The site on this target, the CRISPR-associated endoribonuclease Cas2 from Spirosomataceae, poses a mixed chemical problem. Its strands present nonpolar side chains, with charged residues close beside them, so a minibinder has to cover a greasy surface while accommodating groups that are costly to take out of water. All the structures and outcomes here reflect how a prediction model sees the interface, and none comes from an experiment.

Target sequence: MYLAFYDIEIDRIRTRVADKLLRAGLERIQYSVFFGPLTDTQKKKLLTDIEKIVGDLSKSNFLLIPLSPTNIENAYHCGETPPDWEYLLGKQLTLII

Starting binder, 65 residues: SNLDYPRLVYYGISKNLVIIVMRYKDHYDLLVVRVDKDGNIYISGYKYKTKEEVKEAVEKVKAEN

The predicted pose of the binder on its target:
């Protein structure tokens, strides 16, 4: 079982990513959250397709997380680390702007 | 764009826990996914008005696990 999440600003790209997740057999459980089983072959194909679409795109995130007791730490992430996290959690970030 | 789409503001992953915080124009969604030792999956969604509220909720979830 896998959880997929995306944060994609450009509508056309966001629609393409959602379509790839649907075609891989995942079920939409929230606006940008998909859930379901993937075989190793389906996972590899999906990640290749997603990386081509999102890999270098700024202001975008894609996560694919295995939901099992042994593999949950092996999540795939591509995209830009969200800047609001440092503010939300109060972790120190030295920015001179 | 005027479309309200979720912006990722936090994710945390541990052995048995996934936390995702999403920001919309006027609220935050917290998604909490737990996996037990038998592989059962529990998905919970929460909605908060402020970042202070969702920050507190995240810290509480982390402390419980």
């Amino acid at each position: 079982m896998y959880l997929a999440f995306y944060d994609i600003e450009i509508d056309r790209i966001r629609t393409r990513v959602a379509d790839k997740l649907l075609r891989a057999g995942l079920e939409r459980i929230q606006y940008s959250v998909f859930f379901g089983p993937l075989t190793d072959t389906q996972k590899k194909k999906l990640l290749t397709d997603i990386e081509k679409i999102v890999g270098d795109l700024s202001k975008s995130n894609f996560l694919l997380i295995p939901l099992s007791p042994t593999n949950i730490e092996n999540a795939y992430h591509c995209g830009e680390t969200p800047p609001d996290w440092e503010y939300l959690l109060g972790k120190q970030l030295t920015l001179i702007i | 764009s005027n479309l309200d789409y979720p912006r990722l503001v936090y994710y945390g992953i541990s052995k048995n826990l996934v936390i995702i915080v999403m920001r919309y124009k006027d609220h935050y969604d917290l998604l909490v996914v737990r996996v037990d030792k038998d592989g059962n999956i529990y998905i919970s969604g929460y909605k908060y008005k402020t970042k202070e509220e969702v920050k507190e909720a995240v810290e509480k979830v982390k402390a419980e696990n």

The starting binder lays four strands against the target, mainly over Phe5, Val33, Phe35, Leu63, Ile65 and Leu67. The binder's N-terminal loop meets the target's Glu9, Arg14 and Tyr31, and its helix reaches the target's Leu88 and Leu89.

The first step combines Y10F, Y11D and D36E. In the binder's first strand, Tyr10 rests on the target's Trp85 and Tyr11 on its Leu63, while Asp36, in the third strand, grazes the target's Pro69. Predicted affinity falls sharply, and the model finds no reliable placement for the variant. A carboxylate facing a leucine is a plausible culprit, but the effects of the three mutations cannot be separated.

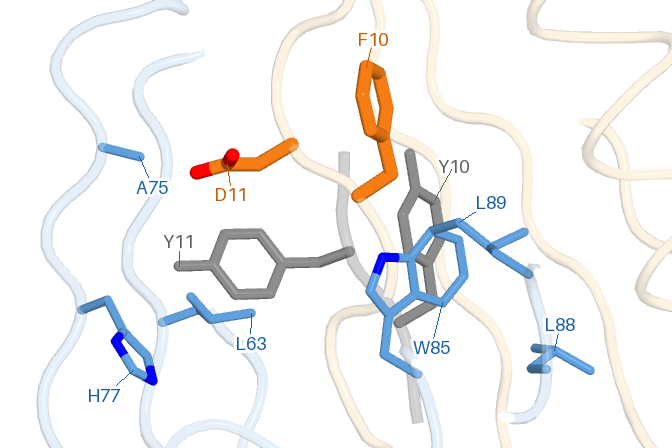
Y11D and Y10F are overlaid on the earlier pose near the target's Leu63, Trp85 and Leu88, with old side chains gray, new ones orange and target residues blue. The close-ups each come from a single predicted structure, whose polar contacts are dashed; the discussion ignores those that don't recur across predictions.

Next, again on the starting design, come R23I, L31E and I43M. The binder's Arg23 has no consistent partner, its Leu31 contacts the target's Val33, and its Ile43 lies against the target's Ile29 and Phe35. The calculation strongly disfavors this set, and the docking is again uncertain. Glu31 would bring charge into a nonpolar contact, which could explain the result, though its companions may contribute.

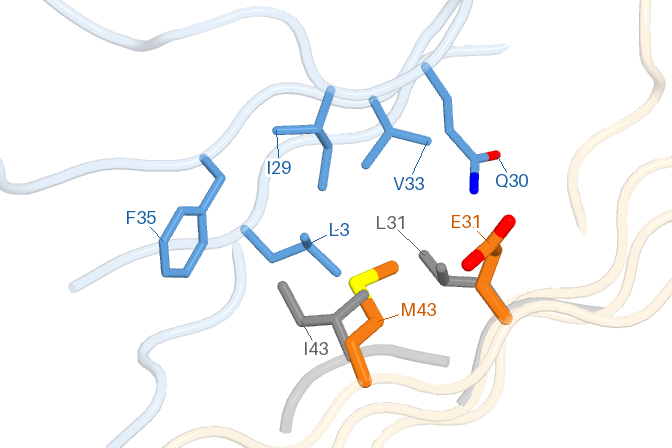
I43M and L31E are overlaid on the earlier pose beside the target's Ile29, Val33 and Phe35.

Y11H replaces only the binder tyrosine that sits on the target's Leu63. This variant is predicted to bind more tightly and becomes the best design so far. The binder shifts, and His11 touches the target's Phe5 as well as Leu63. Binder residues Val18 and Val33 pick up the target's Leu3, and Val35 gains its Ile72, although Met22 loosens from Phe5. The smaller ring may let the sheet settle differently, spreading the benefit over several positions.

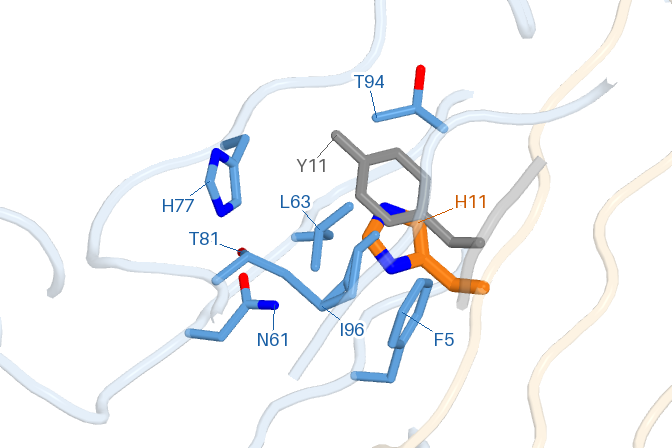
Y11H is shown with the target's Phe5, Asn61 and Leu63.

With His11 carried forward, Y5D alters the binder's N-terminal loop, where Tyr5 leans on the target's Glu9, Arg14 and Tyr31. The modelled interaction gets much weaker. Asp5 does form a salt bridge with Arg14, but it also lies near the like charge of the target's Asp11. The binder's Leu8 loses its backbone hydrogen bond to the target's Asp7, and its His11 comes off Leu63. One ion pair apparently cannot pay for that repulsion and the missing ring.

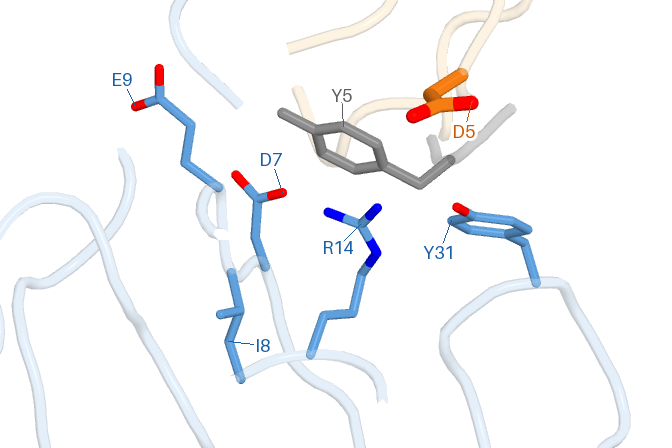
Y5D is shown among the target's Asp7, Glu9, Arg14 and Tyr31.

D4K reverses the charge of the neighboring binder residue, an aspartate that only brushes the target's Tyr31. Predicted affinity decreases steeply, with no dependable pose. So light a contact does not explain this. The lysine might be repelled by the target's nearby Arg12 and Arg14, or it might change the loop's shape.

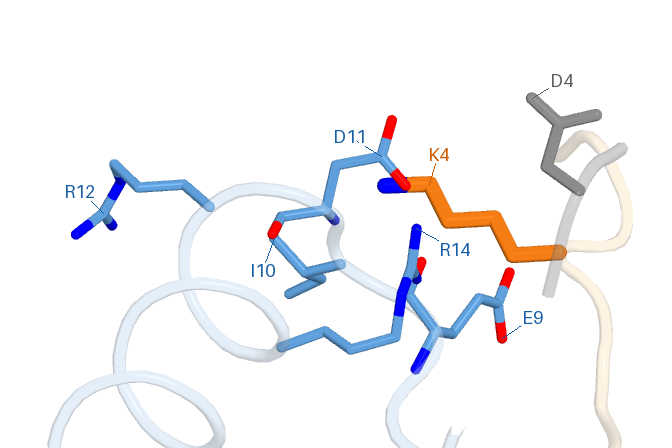
D4K is overlaid on the earlier pose near the target's Glu9, Asp11, Arg12 and Arg14.

In the binder's second strand, M22L replaces a methionine that skims the target's Phe5, Tyr6, Gln30, Ser32 and Val33. Predicted affinity is essentially unchanged, so Met22 stays. Leu22 settles against the target's Gln30, which also gains a hydrogen bond from the binder's Tyr24, but contacts with the target's Trp85 and Leu89 disappear. The gains and losses seem to cancel.

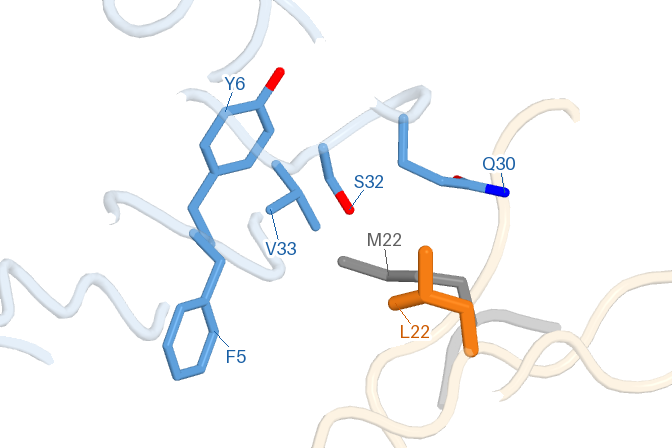
M22L is shown with the target's Phe5, Gln30, Ser32 and Val33.

P6M exchanges the binder's loop proline, which lies against the target's Tyr31, for a flexible side chain. The variant is predicted to bind far more weakly, and its position on the target is uncertain. Proline restricts the backbone, so it may be holding the entrance to the first strand in a useful shape.

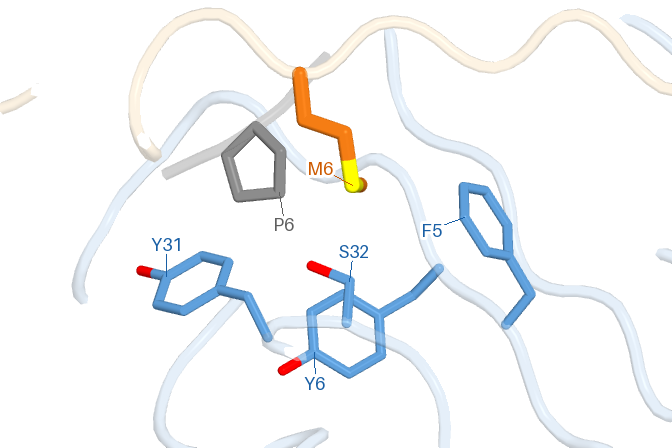
P6M is shown near the target's Tyr6, Tyr31 and Ser32.

I20V trims one carbon from a second-strand binder residue in contact with the target's Phe5. Predicted affinity rises, and the best design so far now carries His11 and Val20. Valine keeps the Phe5 contact, while the binder's Leu31 newly reaches the target's Leu3. Both side chains are β-branched and suit a strand, but the shorter one probably lets neighboring residues fit more closely.

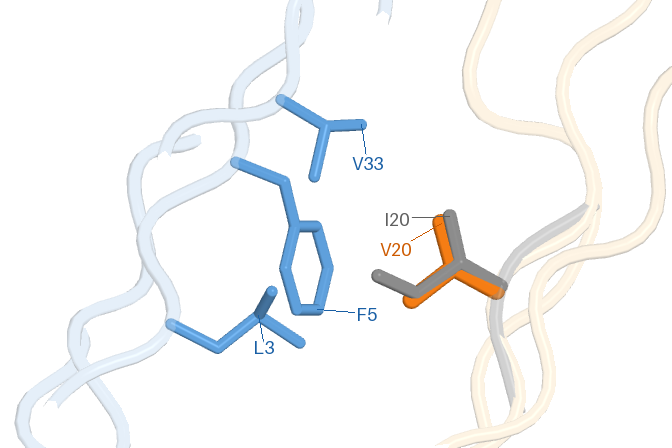
I20V is shown with the target's Leu3, Phe5 and Val33.

Y5H returns to the binder's Tyr5, which now touches the target's Ile8, Glu9, Arg14 and Tyr31. The modelled interaction holds about level, and the mutation is not kept. His5 stays against Arg14 and Tyr31 and hydrogen-bonds to the target's Asp7, Arg14 and Ile8 backbone. The binder's Arg7 also gains a salt bridge with Glu9. Unlike aspartate, histidine preserves a ring without adding negative charge, which may be why it is tolerated. The extra polar contacts bring no clear gain, perhaps because they replace bonds to water.

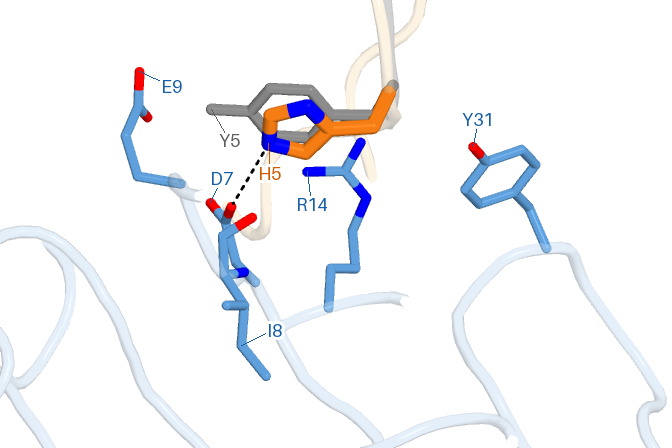
Y5H is shown among the target's Asp7, Ile8, Glu9, Arg14 and Tyr31.

The next step groups D36G, K37R and K55Q. The binder's Asp36 and Lys37 make glancing contact with the target's Pro69, while Lys55, on the binder's helix, lies on the target's Trp85 and pairs with its Glu86. The calculation disfavors the combination. Gly36 and Arg37 remain marginal, Gln55 contacts the target's Trp85 and Leu89 without the salt bridge, and the binder's Ile13 leaves the target's Ile72. The lost ion pair could matter, as could glycine loosening the strand.

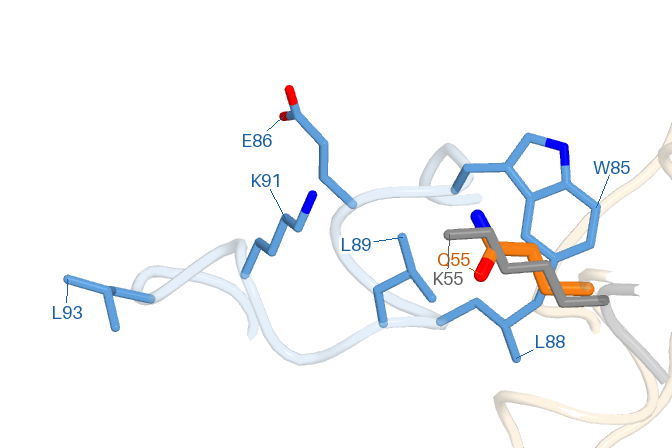
K55Q is shown with the target's Trp85, Glu86 and Leu89.

I43W puts a large indole in the binder's fourth strand, where isoleucine rests on the target's Phe35. The modelled interaction gets weaker. Trp43 contacts the target's Ile29 instead, suggesting that the ring is too bulky to take isoleucine's place against Phe35.

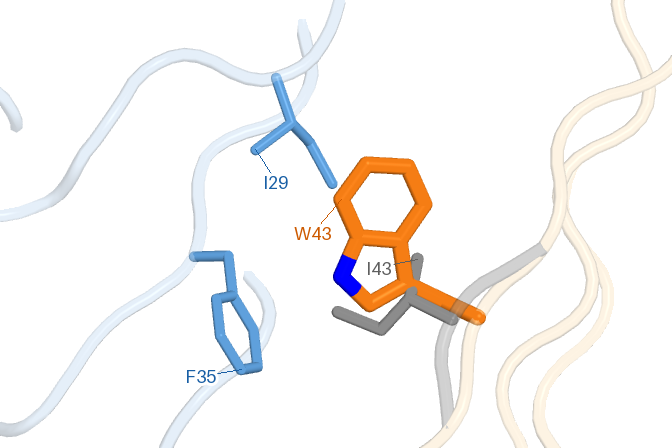
I43W is shown beside the target's Ile29 and Phe35.

Y5H, H11Y and V35I are then made together. The binder's Tyr5 occupies its site by the target's Arg14 and Tyr31, its His11 touches the target's Phe5, Leu63 and Pro82, and its Val35 covers the target's Leu67, Ser68, Pro69 and Ile72. Predicted affinity increases, and all three join Val20 in the best design so far. In a shifted pose, His5 hydrogen-bonds to Arg14, Tyr11 spans Phe5 and Leu63, and Ile35 keeps Leu67 through Pro69. The binder gives up contacts with the target's Trp85 and engages its C-terminal tail, with Tyr10 on Thr94 and Lys51 on Ile97. The binder's Arg7 also pairs with the target's Glu9.

No single mutation can take the credit. Y5H alone made little difference, and H11Y undoes an earlier predicted gain, so the preferred ring at position 11 may depend on its surroundings.

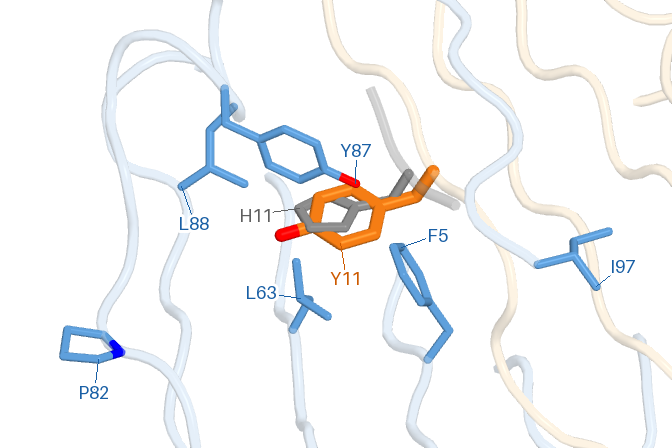
H11Y is shown with the target's Phe5, Leu63, Pro82 and Ile97.

On this new background, I13R introduces a charge where the binder's first-strand isoleucine nestles among the target's Ile65, Ile72 and Leu88. The variant is predicted to bind more weakly. Arg13 contacts the target's Ala75 instead, the pose moves, and contacts with the target's Leu95 and Ile97 are lost. The nonpolar cluster probably offers nothing to compensate a guanidinium group.

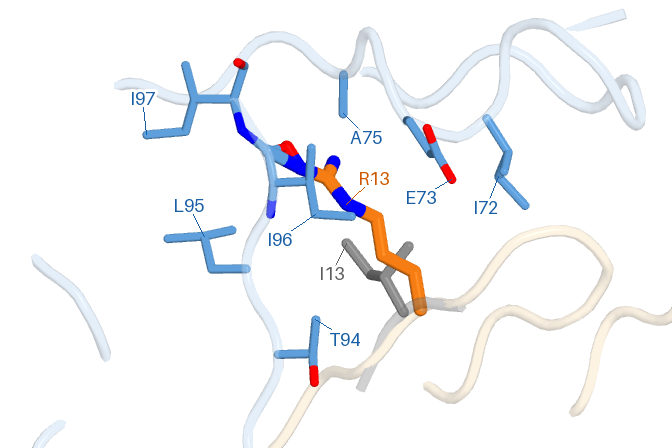
I13R is shown near the target's Ile72, Ala75, Leu95 and Ile97.

P6K places lysine at the binder proline that meets the target's Tyr31. Predicted affinity falls a long way, and no trustworthy pose emerges. Since uncharged methionine fared similarly, losing the proline ring is a likelier explanation than gaining a charge.

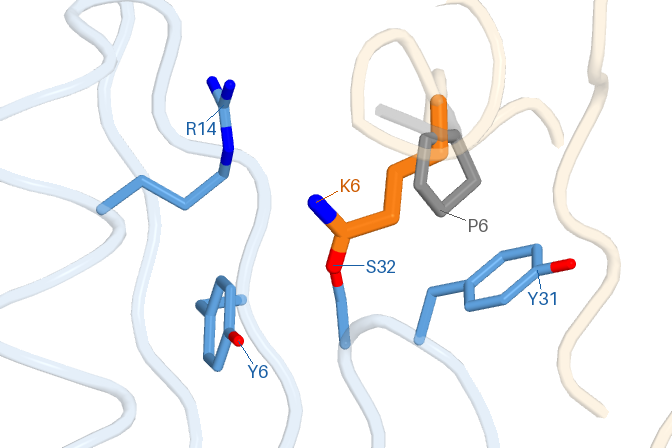
P6K is shown near the target's Arg14, Tyr31 and Ser32.

D4N, R7Y and L8K change the beginning of the binder together. Its Asp4 grazes the target's Tyr31, and its Arg7 forms salt bridges with the target's Asp7 and Glu9. Its Leu8 contacts the target's Phe5 and Asp7, making a backbone hydrogen bond to the latter. This set is heavily disfavored by the calculation. Asn4 remains peripheral, Tyr7 hardly reaches Asp7, and Lys8 ends up against the target's Pro83 as the pose shifts. Losing the ion pairs, hydrogen bond and nonpolar contact together likely unseats the strand, though each mutation's share is unknown.

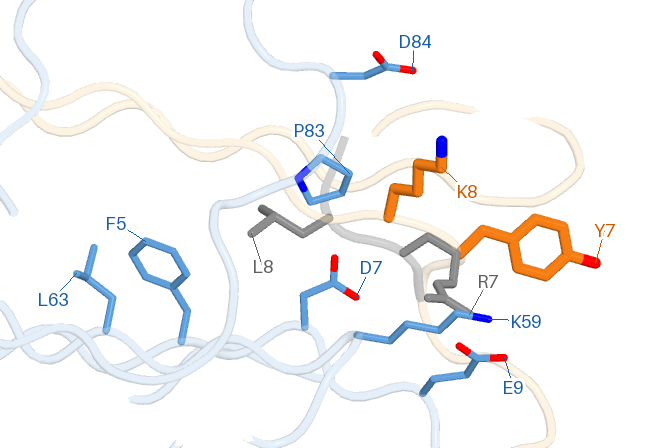
L8K and R7Y are shown with the target's Phe5, Asp7, Glu9 and Pro83.

Y11L substitutes an aliphatic side chain for the binder ring spanning the target's Phe5 and Leu63. Predicted affinity decreases. Leu11 keeps Phe5 and gains a backbone hydrogen bond with the target's Leu95, but lets go of Leu63. Tyrosine and histidine can each touch both residues, so a flat ring appears to serve better here than hydrophobicity alone.

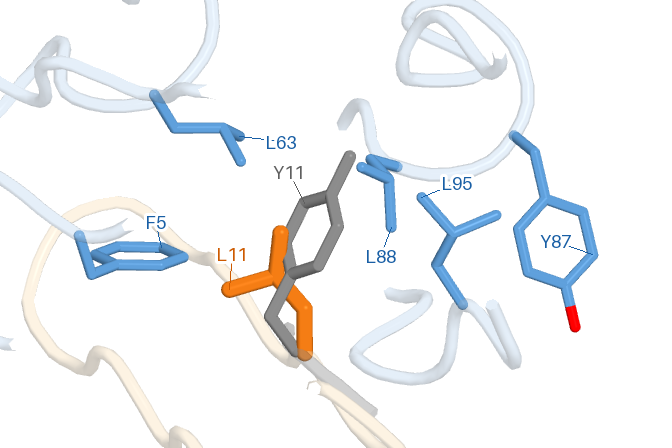
Y11L is shown with the target's Phe5, Leu63 and Leu95.

The best design overall is the one from the twelfth step, which differs from the start by Y5H, I20V and V35I, with tyrosine restored at position 11. Its interface is modelled with confidence, and it is predicted to bind much more tightly than the starting binder.

Final binder: SNLDHPRLVYYGISKNLVIVVMRYKDHYDLLVVRIDKDGNIYISGYKYKTKEEVKEAVEKVKAEN

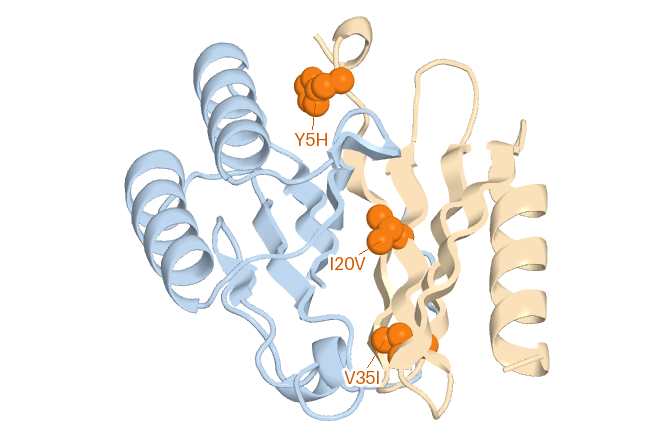
The whole final complex is shown with the target pale blue, the binder pale orange and the side chains that differ from the start as orange spheres.

For this target, the predictions favor a closely fitted, largely nonpolar sheet. Binder position 11 does best with an aromatic ring over the target's Phe5 and Leu63, and position 20 with a compact valine against Phe5. Isoleucine suits position 13 by the target's Ile65 and Ile72, and position 43 by its Phe35. The best design also uses the binder's Leu31, Val33, Ile35 and Ile41 to cover the target from Leu3 and Ile29 across to Leu67 and Pro69. Its Tyr10 and helix lysines engage the target's tail, although most of these residues were never varied alone.

At the polar edge, the predictions favor keeping the binder's Asp4 and Pro6, with tyrosine or histidine at position 5 against the target's Arg14 and Tyr31. On the evidence of a combined change, they also favor the binder's Arg7 facing the target's Asp7 and Glu9, with Leu8 bonded to Asp7 through the backbone. They argue against charges in the nonpolar contacts, lysine at binder position 4, aspartate at 5, replacing the proline at 6, and the bulk of tryptophan at 43.